Interviewer: A phenylalanine sits beside a histidine on a strand of our target, 4a-hydroxytetrahydrobiopterin dehydratase from Pseudomonadota, and an antibody Fv is modelled against that site.

The target sequence is: MAIEKLNQIEVDGWECRKLPPQLTRRFDFGSYSQTRSFLDDLADLSEAIGNYPNLHFAKEFVTVTISAADDGPLQESEVEFATQVNDLAAKYS

The starting heavy and light chains are: VH: EVQLVQSGAEVKKPGESLKISCKGSGYTDTFYGFGWVRQMPGKGLEWMGIIFIDWDFIRYSPSFQGQVTISADKSITTAYLQWSSLKASDTAMYYCARTDEELPWTLQYWGQGTLVTVSS VL: DIVMTQTPLSSPVTLGQPASISCRSSQSLDLLDEGNLLSWLQQRPGQPPRLLIYKASNRFSGVPDRFSGSGAGTDFTLKISRVEAEDVGVYYCMQNIQLPLTFGGGTKVEIK

How should I read the comparisons?

Designer: Every structure and binding outcome here is computed, not measured. Each step makes substitutions in the running best, initially the starting design. Numbering is sequential along each chain, with no antibody scheme. Antibody residues are marked heavy or light; all others are the target's.

Interviewer: I'm worried heavy Phe31→Trp with light Leu31→Gln and Glu34→Arg might wreck binding. Should I be?

Designer: Yes, binding is predicted to worsen. Heavy Trp31 keeps target Tyr32, Phe57 and Ala58 but loses Lys59. Light Gln31 only grazes His56 and Thr63, while light Arg34 gives up hydrogen bonds to both and brings positive charge near Arg26. Any of these could contribute.

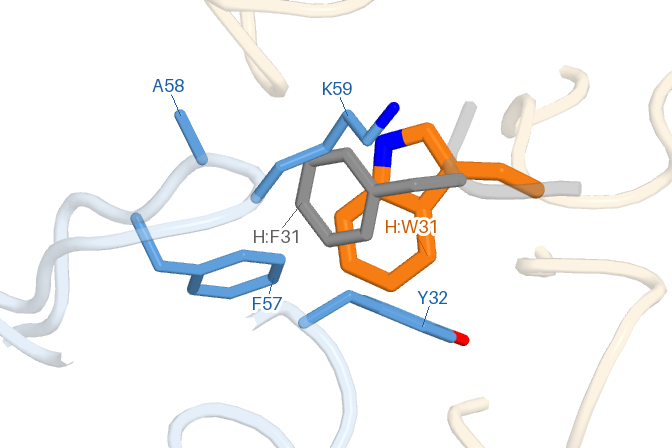
Heavy Phe31→Trp, with the old side chain gray, the new one orange, and target Tyr32, Phe57, Ala58 and Lys59 blue. The close-ups each come from a single predicted structure, whose polar contacts are dashed; a bond that most other predictions lack is treated as absent in the text.

Interviewer: Does heavy Trp105→Phe with light Asn96→Asp gain or lose affinity?

Designer: It gains predicted affinity and becomes the running best. In CDR-H3, the smaller ring still lies against target Leu55, His56 and Phe57, despite losing a hydrogen bond to Leu55's backbone. Light Asp96 and Ile97 gain backbone hydrogen bonds with His56. The two loops may fit this strand better together, though neither substitution can be credited alone.

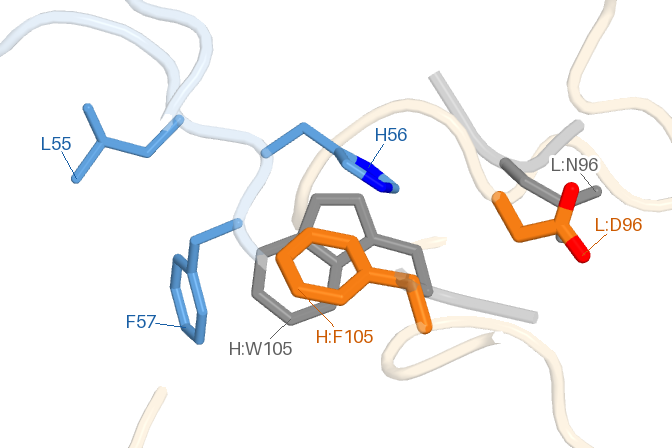
Heavy Trp105→Phe and light Asn96→Asp beside target Leu55, His56 and Phe57.

Interviewer: Is binding impaired by heavy Thr30→Tyr and Phe31→Arg with light Ser28→Arg?

Designer: Yes, the model has it impaired. Heavy Arg31 loses the ring's contacts with target Phe57 and Ala58, and heavy Tyr30 finds no lasting partner. Both arginines approach positive residues, the heavy one Lys59 and the light one Arg17, so repulsion plausibly adds to the cost.

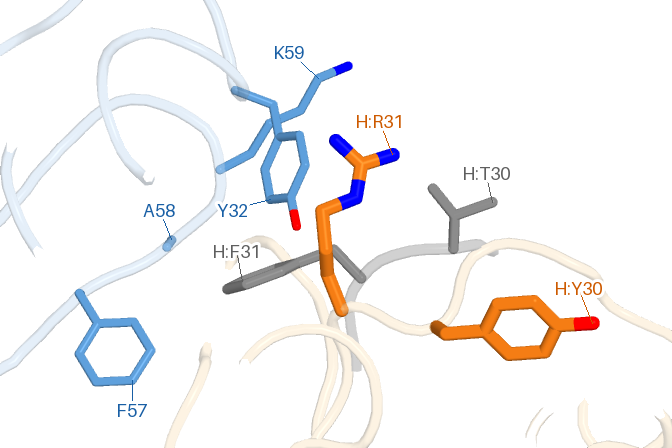
Heavy Phe31→Arg and Thr30→Tyr with target Tyr32, Phe57, Ala58 and Lys59.

Interviewer: Would heavy Pro104→Leu and Phe105→Pro be preferred over the running best?

Designer: No, the running best is predicted to bind far better. Heavy 104 trades target Ala58 for Phe57, while heavy Pro105 merely brushes His56 where the ring covered Leu55 through Phe57. Moving the proline may also reshape the loop.

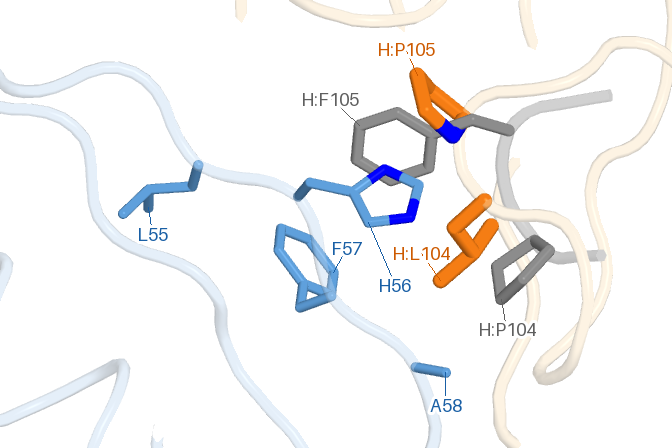
Heavy Phe105→Pro and Pro104→Leu along target Leu55 through Ala58.

Interviewer: Would heavy Phe52→His and Asp54→Glu make binding weaker or stronger?

Designer: Weaker, the prediction says. In CDR-H2, heavy His52 loses touch with target Phe57. Heavy Glu54 keeps aspartate's charge but loses its hydrogen bond to Tyr32 and salt bridge to Arg36, suggesting that the extra carbon misplaces the carboxylate.

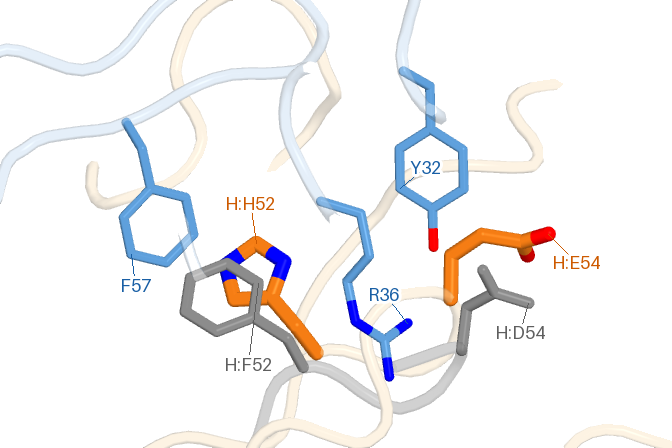
Heavy Asp54→Glu and Phe52→His with target Tyr32, Arg36 and Phe57.

Interviewer: How does heavy Phe105→Leu with light Gln98→Asn look for binding?

Designer: Very poor; computed binding deteriorates sharply. Heavy Leu105 reaches target His56 and Phe57 but misses Leu55, while light Asn98 still meets Asn54. Heavy Asp54's salt bridge and light Asp96's backbone hydrogen bond also disappear. Leucine may be a poor stand-in for a flat ring.

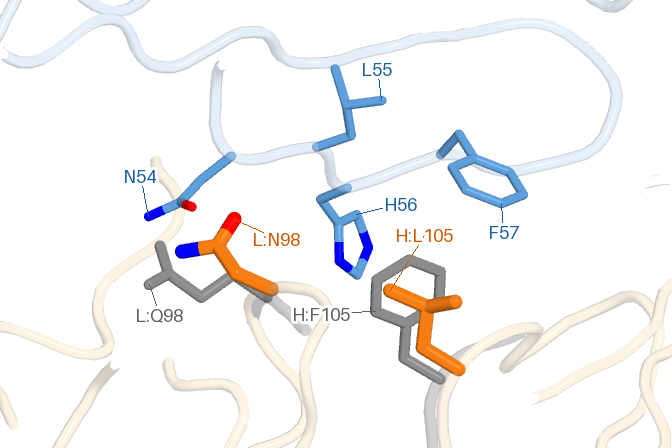
Heavy Phe105→Leu and light Gln98→Asn along target Asn54 through Phe57.

Interviewer: Should I worry about heavy Thr30→Met with light Gln98→Ser?

Designer: Yes, binding is expected to worsen. Heavy 30 loses only a glancing touch on target Tyr32, and light Ser98 still rests against Asn54, so the contacts don't explain this result.

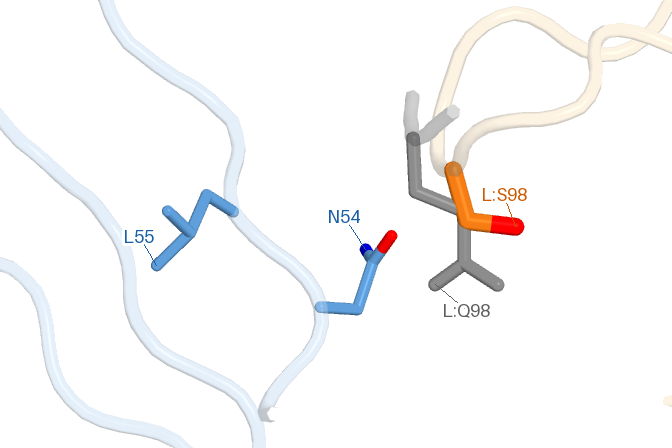
Light Gln98→Ser near target Asn54 and Leu55.

Interviewer: Is affinity gained or lost with light Ser28→Tyr and Leu31→Gly?

Designer: Gained, in the model, making this the running best. Light Tyr28 leans on target Leu19, where serine only skimmed Arg17. Light Gly31 gives up His56 and Thr63, while neighbouring light Asp30 gains a salt bridge to Arg17. The new contacts, or a more flexible CDR-L1, may outweigh the losses.

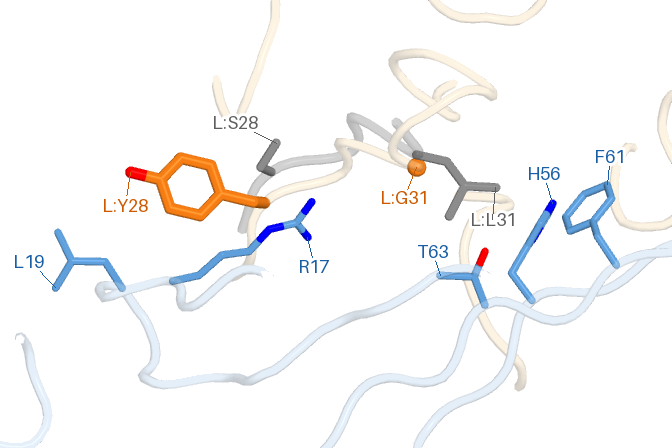
Light Leu31→Gly and Ser28→Tyr with target Arg17, Leu19, His56, Phe61 and Thr63.

Interviewer: Does heavy Asp54→Glu with light Tyr28→Ser impair binding?

Designer: Yes, predicted binding is impaired. Light Ser28 surrenders the contact with target Leu19, and heavy Glu54 again loses the hydrogen bond to Tyr32. That repeat hints that the shorter acid fits this helix better.

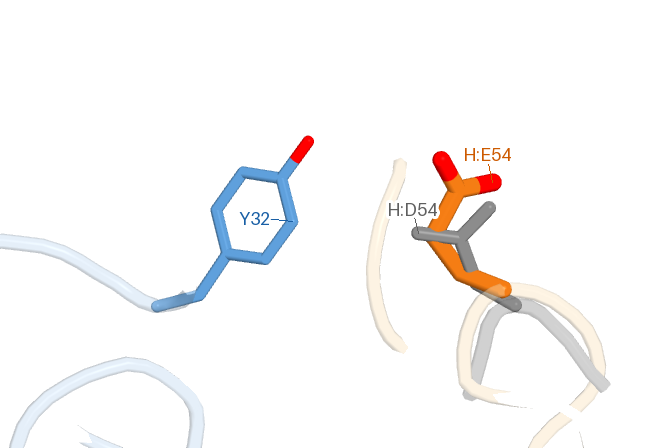
Heavy Asp54→Glu beside target Tyr32.

Interviewer: Would you prefer heavy Thr30→Asn and Trp55→Tyr to the running best?

Designer: No, the running best is modelled as binding far better. Heavy Trp55 spans target Tyr32, Thr35, Arg36, Leu39 and Phe57. Tyrosine keeps Tyr32 and Arg36 and adds backbone hydrogen bonds, which apparently cannot replace broad coverage of helix and strand. Heavy Asn30 loses threonine's faint contacts.

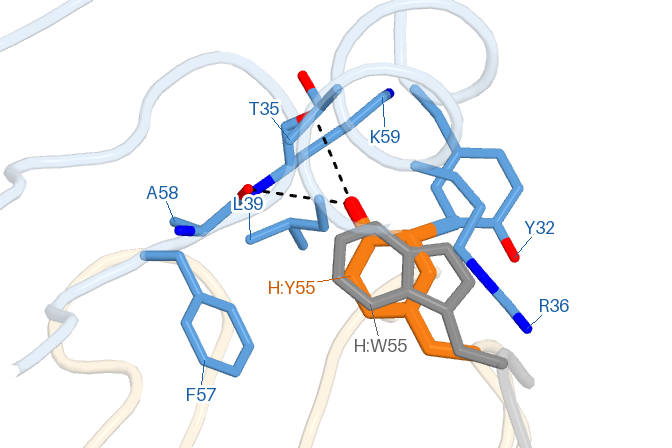
Heavy Trp55→Tyr among target Tyr32, Thr35, Arg36, Leu39 and Phe57.

Interviewer: Would light Tyr28→Ser, Gly31→Leu and Leu32→Ile bind weaker or stronger?

Designer: Stronger, by prediction, so all three carry forward. Light Ser28 largely releases target Leu19, but light Leu31 now nestles against His56, Phe61 and Thr63, plausibly burying surface that glycine left open. Light Ile32 touches Thr24, Arg25 and Arg26 as leucine did. The other two substitutions restore starting residues, so the gain over the earlier design with light Ser28 and Leu31 points to isoleucine, though its contacts don't show why.

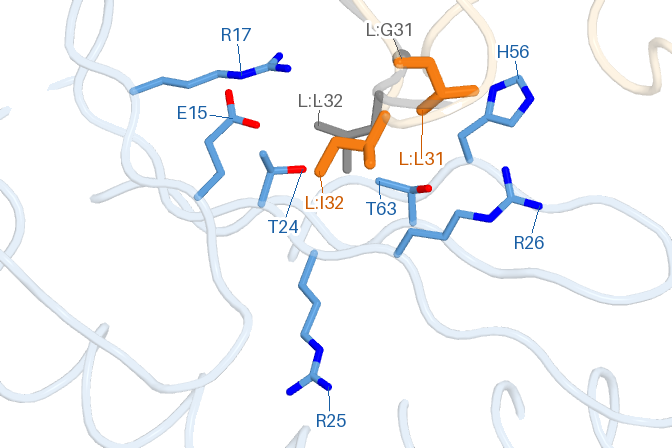
Light Leu32→Ile and Gly31→Leu with target Thr24, Arg25, Arg26, His56 and Thr63.

Interviewer: How do heavy Glu101→Tyr and light Gln27→Tyr look?

Designer: Very poor, with a large fall in predicted binding. Heavy Tyr101 forfeits the salt bridge to target Lys59. Light Tyr27 stays against Pro20 but trades a hydrogen bond with Gln22 for one with Asp71. The lost charge pair is one likely cost.

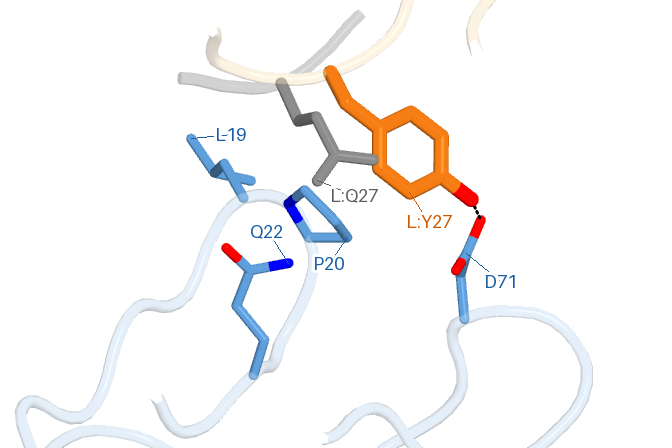
Light Gln27→Tyr near target Leu19, Pro20, Gln22 and Asp71.

Interviewer: Could heavy Phe31→Val with light Leu99→Ser wreck binding?

Designer: Yes, it is predicted to worsen greatly. Heavy Val31 keeps target Tyr32, Phe57 and Lys59 but loses Ala58, and probably offers those aromatic neighbours too little surface. Light Ser99 gains a backbone hydrogen bond with Asn54, which leucine hardly reached, without rescuing the variant.

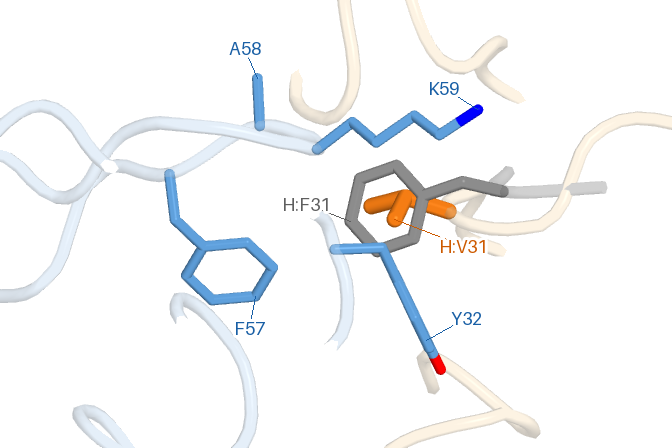
Heavy Phe31→Val with target Tyr32, Phe57, Ala58 and Lys59.

Interviewer: Do heavy Trp55→Arg and Phe105→Thr gain or lose affinity?

Designer: They lose a great deal of predicted affinity. Both original rings touched target Phe57, and the tryptophan also lay against Leu39 and Arg36, presumably an awkward place for positive charge. The variant cannot be placed reliably on the target, so its contacts are unknown.

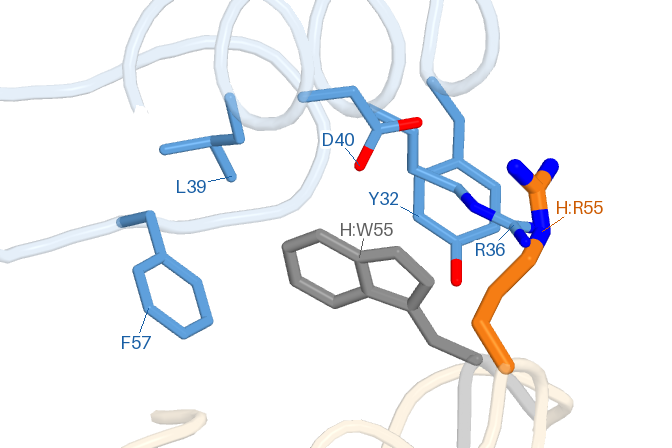
Heavy Trp55→Arg, overlaid on the earlier design's pose, with target Tyr32, Arg36, Leu39, Asp40 and Phe57.

Interviewer: Is binding impaired by heavy Phe31→Tyr with light Asp96→Lys?

Designer: Yes, severely, in the prediction. Heavy Tyr31 keeps target Tyr32 and Lys59 but loses Phe57 and Ala58, perhaps because its hydroxyl displaces the ring. Light 96 only grazes His56 either way, although its charge reversal could matter too.

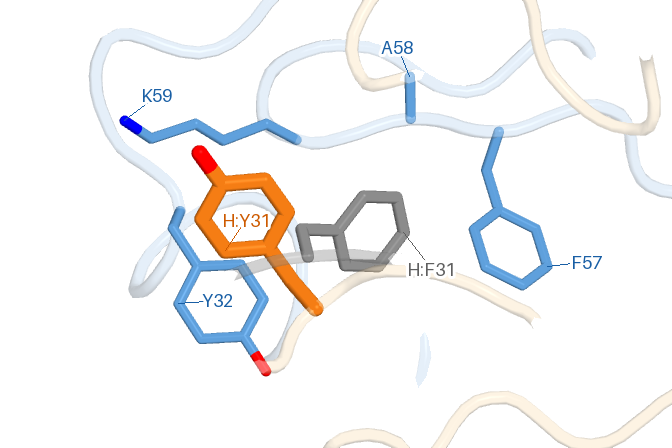
Heavy Phe31→Tyr with target Tyr32, Phe57, Ala58 and Lys59.

Interviewer: Would heavy Trp55→Ile with light Ile32→Leu and Asp96→Asn be preferred?

Designer: No, the running best is expected to bind better. Heavy Ile55 retains target Arg36 and Phe57 but falls short of Leu39. Light Leu32 exchanges Arg26 for Glu15, and light Asn96 stays at the fringe of His56. Reduced coverage of the helix may be part of the cost.

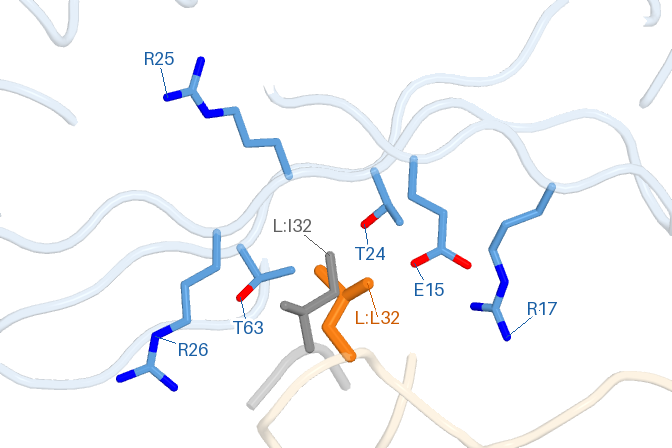
Light Ile32→Leu near target Glu15, Thr24, Arg25 and Arg26.

Interviewer: Is binding weaker or stronger with heavy Pro104→Ala and Phe105→Leu plus light Leu37→Trp?

Designer: Weaker, as modelled. Heavy 104 shifts from target Ala58 to Phe57, while heavy Leu105 keeps His56 and Phe57, and light Trp37 keeps His56. The damage may be indirect, since heavy Trp55 slips off Leu39 and Phe57.

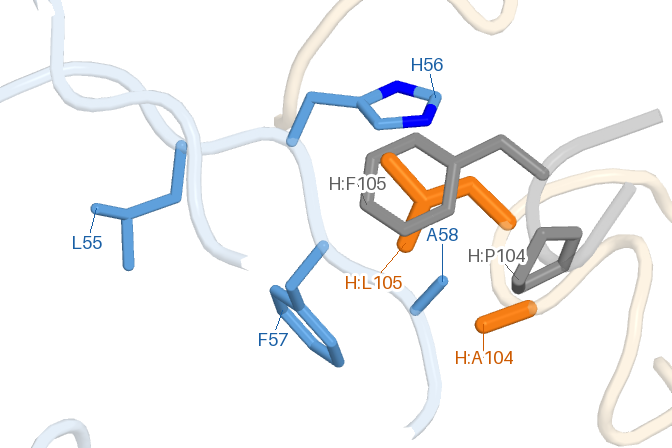
Heavy Phe105→Leu and Pro104→Ala along target Leu55 through Ala58.

Interviewer: How does heavy Phe105→Leu with light Asp30→Tyr look?

Designer: Very poor; predicted binding drops steeply. Light Tyr30 loses both the salt bridge and the backbone hydrogen bond with target Arg17. Heavy Leu105 still meets His56 and Phe57, but heavy Trp55 again leaves Phe57, so both chains may contribute.

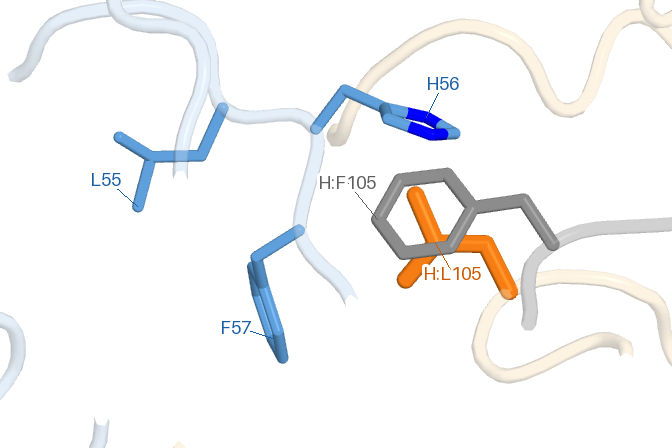
Heavy Phe105→Leu beside target Leu55, His56 and Phe57.

Interviewer: Which design comes out best overall?

Designer: The one differing from the start by heavy Trp105→Phe, light Asn96→Asp and light Leu32→Ile. It is predicted to bind far better than the start, with a confidently modelled interface.

Its sequences are: VH: EVQLVQSGAEVKKPGESLKISCKGSGYTDTFYGFGWVRQMPGKGLEWMGIIFIDWDFIRYSPSFQGQVTISADKSITTAYLQWSSLKASDTAMYYCARTDEELPFTLQYWGQGTLVTVSS VL: DIVMTQTPLSSPVTLGQPASISCRSSQSLDLIDEGNLLSWLQQRPGQPPRLLIYKASNRFSGVPDRFSGSGAGTDFTLKISRVEAEDVGVYYCMQDIQLPLTFGGGTKVEIK

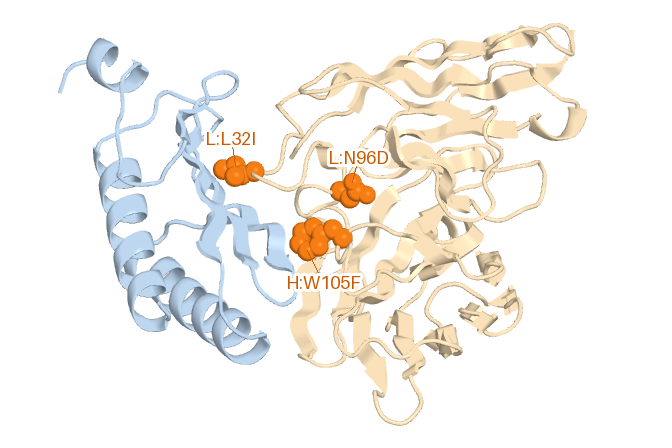
The final complex, with the target pale blue, the antibody pale orange and side chains differing from the start as orange spheres.

Interviewer: What does this target want from a binder?

Designer: The substitutions come in groups, so preferences at single positions are inferences. The predictions favor aromatic rings around target Phe57: phenylalanine at heavy 31 also reaching Tyr32, phenylalanine at heavy 52, tryptophan at heavy 55 stretching to Leu39, and phenylalanine at heavy 105 against His56. On the neighbouring strands, they favor aliphatic side chains, with light Leu31 against Phe61 and Thr63, and light Ile32 across Thr24 through Arg26.

Around that core, they favor acids facing the target's basic residues: a short aspartate at heavy 54 for Arg36, heavy Glu101 for Lys59, light Asp30 for Arg17 and light Glu34 for Arg26. They disfavor positive charges near those residues, tyrosine in place of heavy Glu101 or light Asp30, and aliphatic or more polar replacements for the central rings.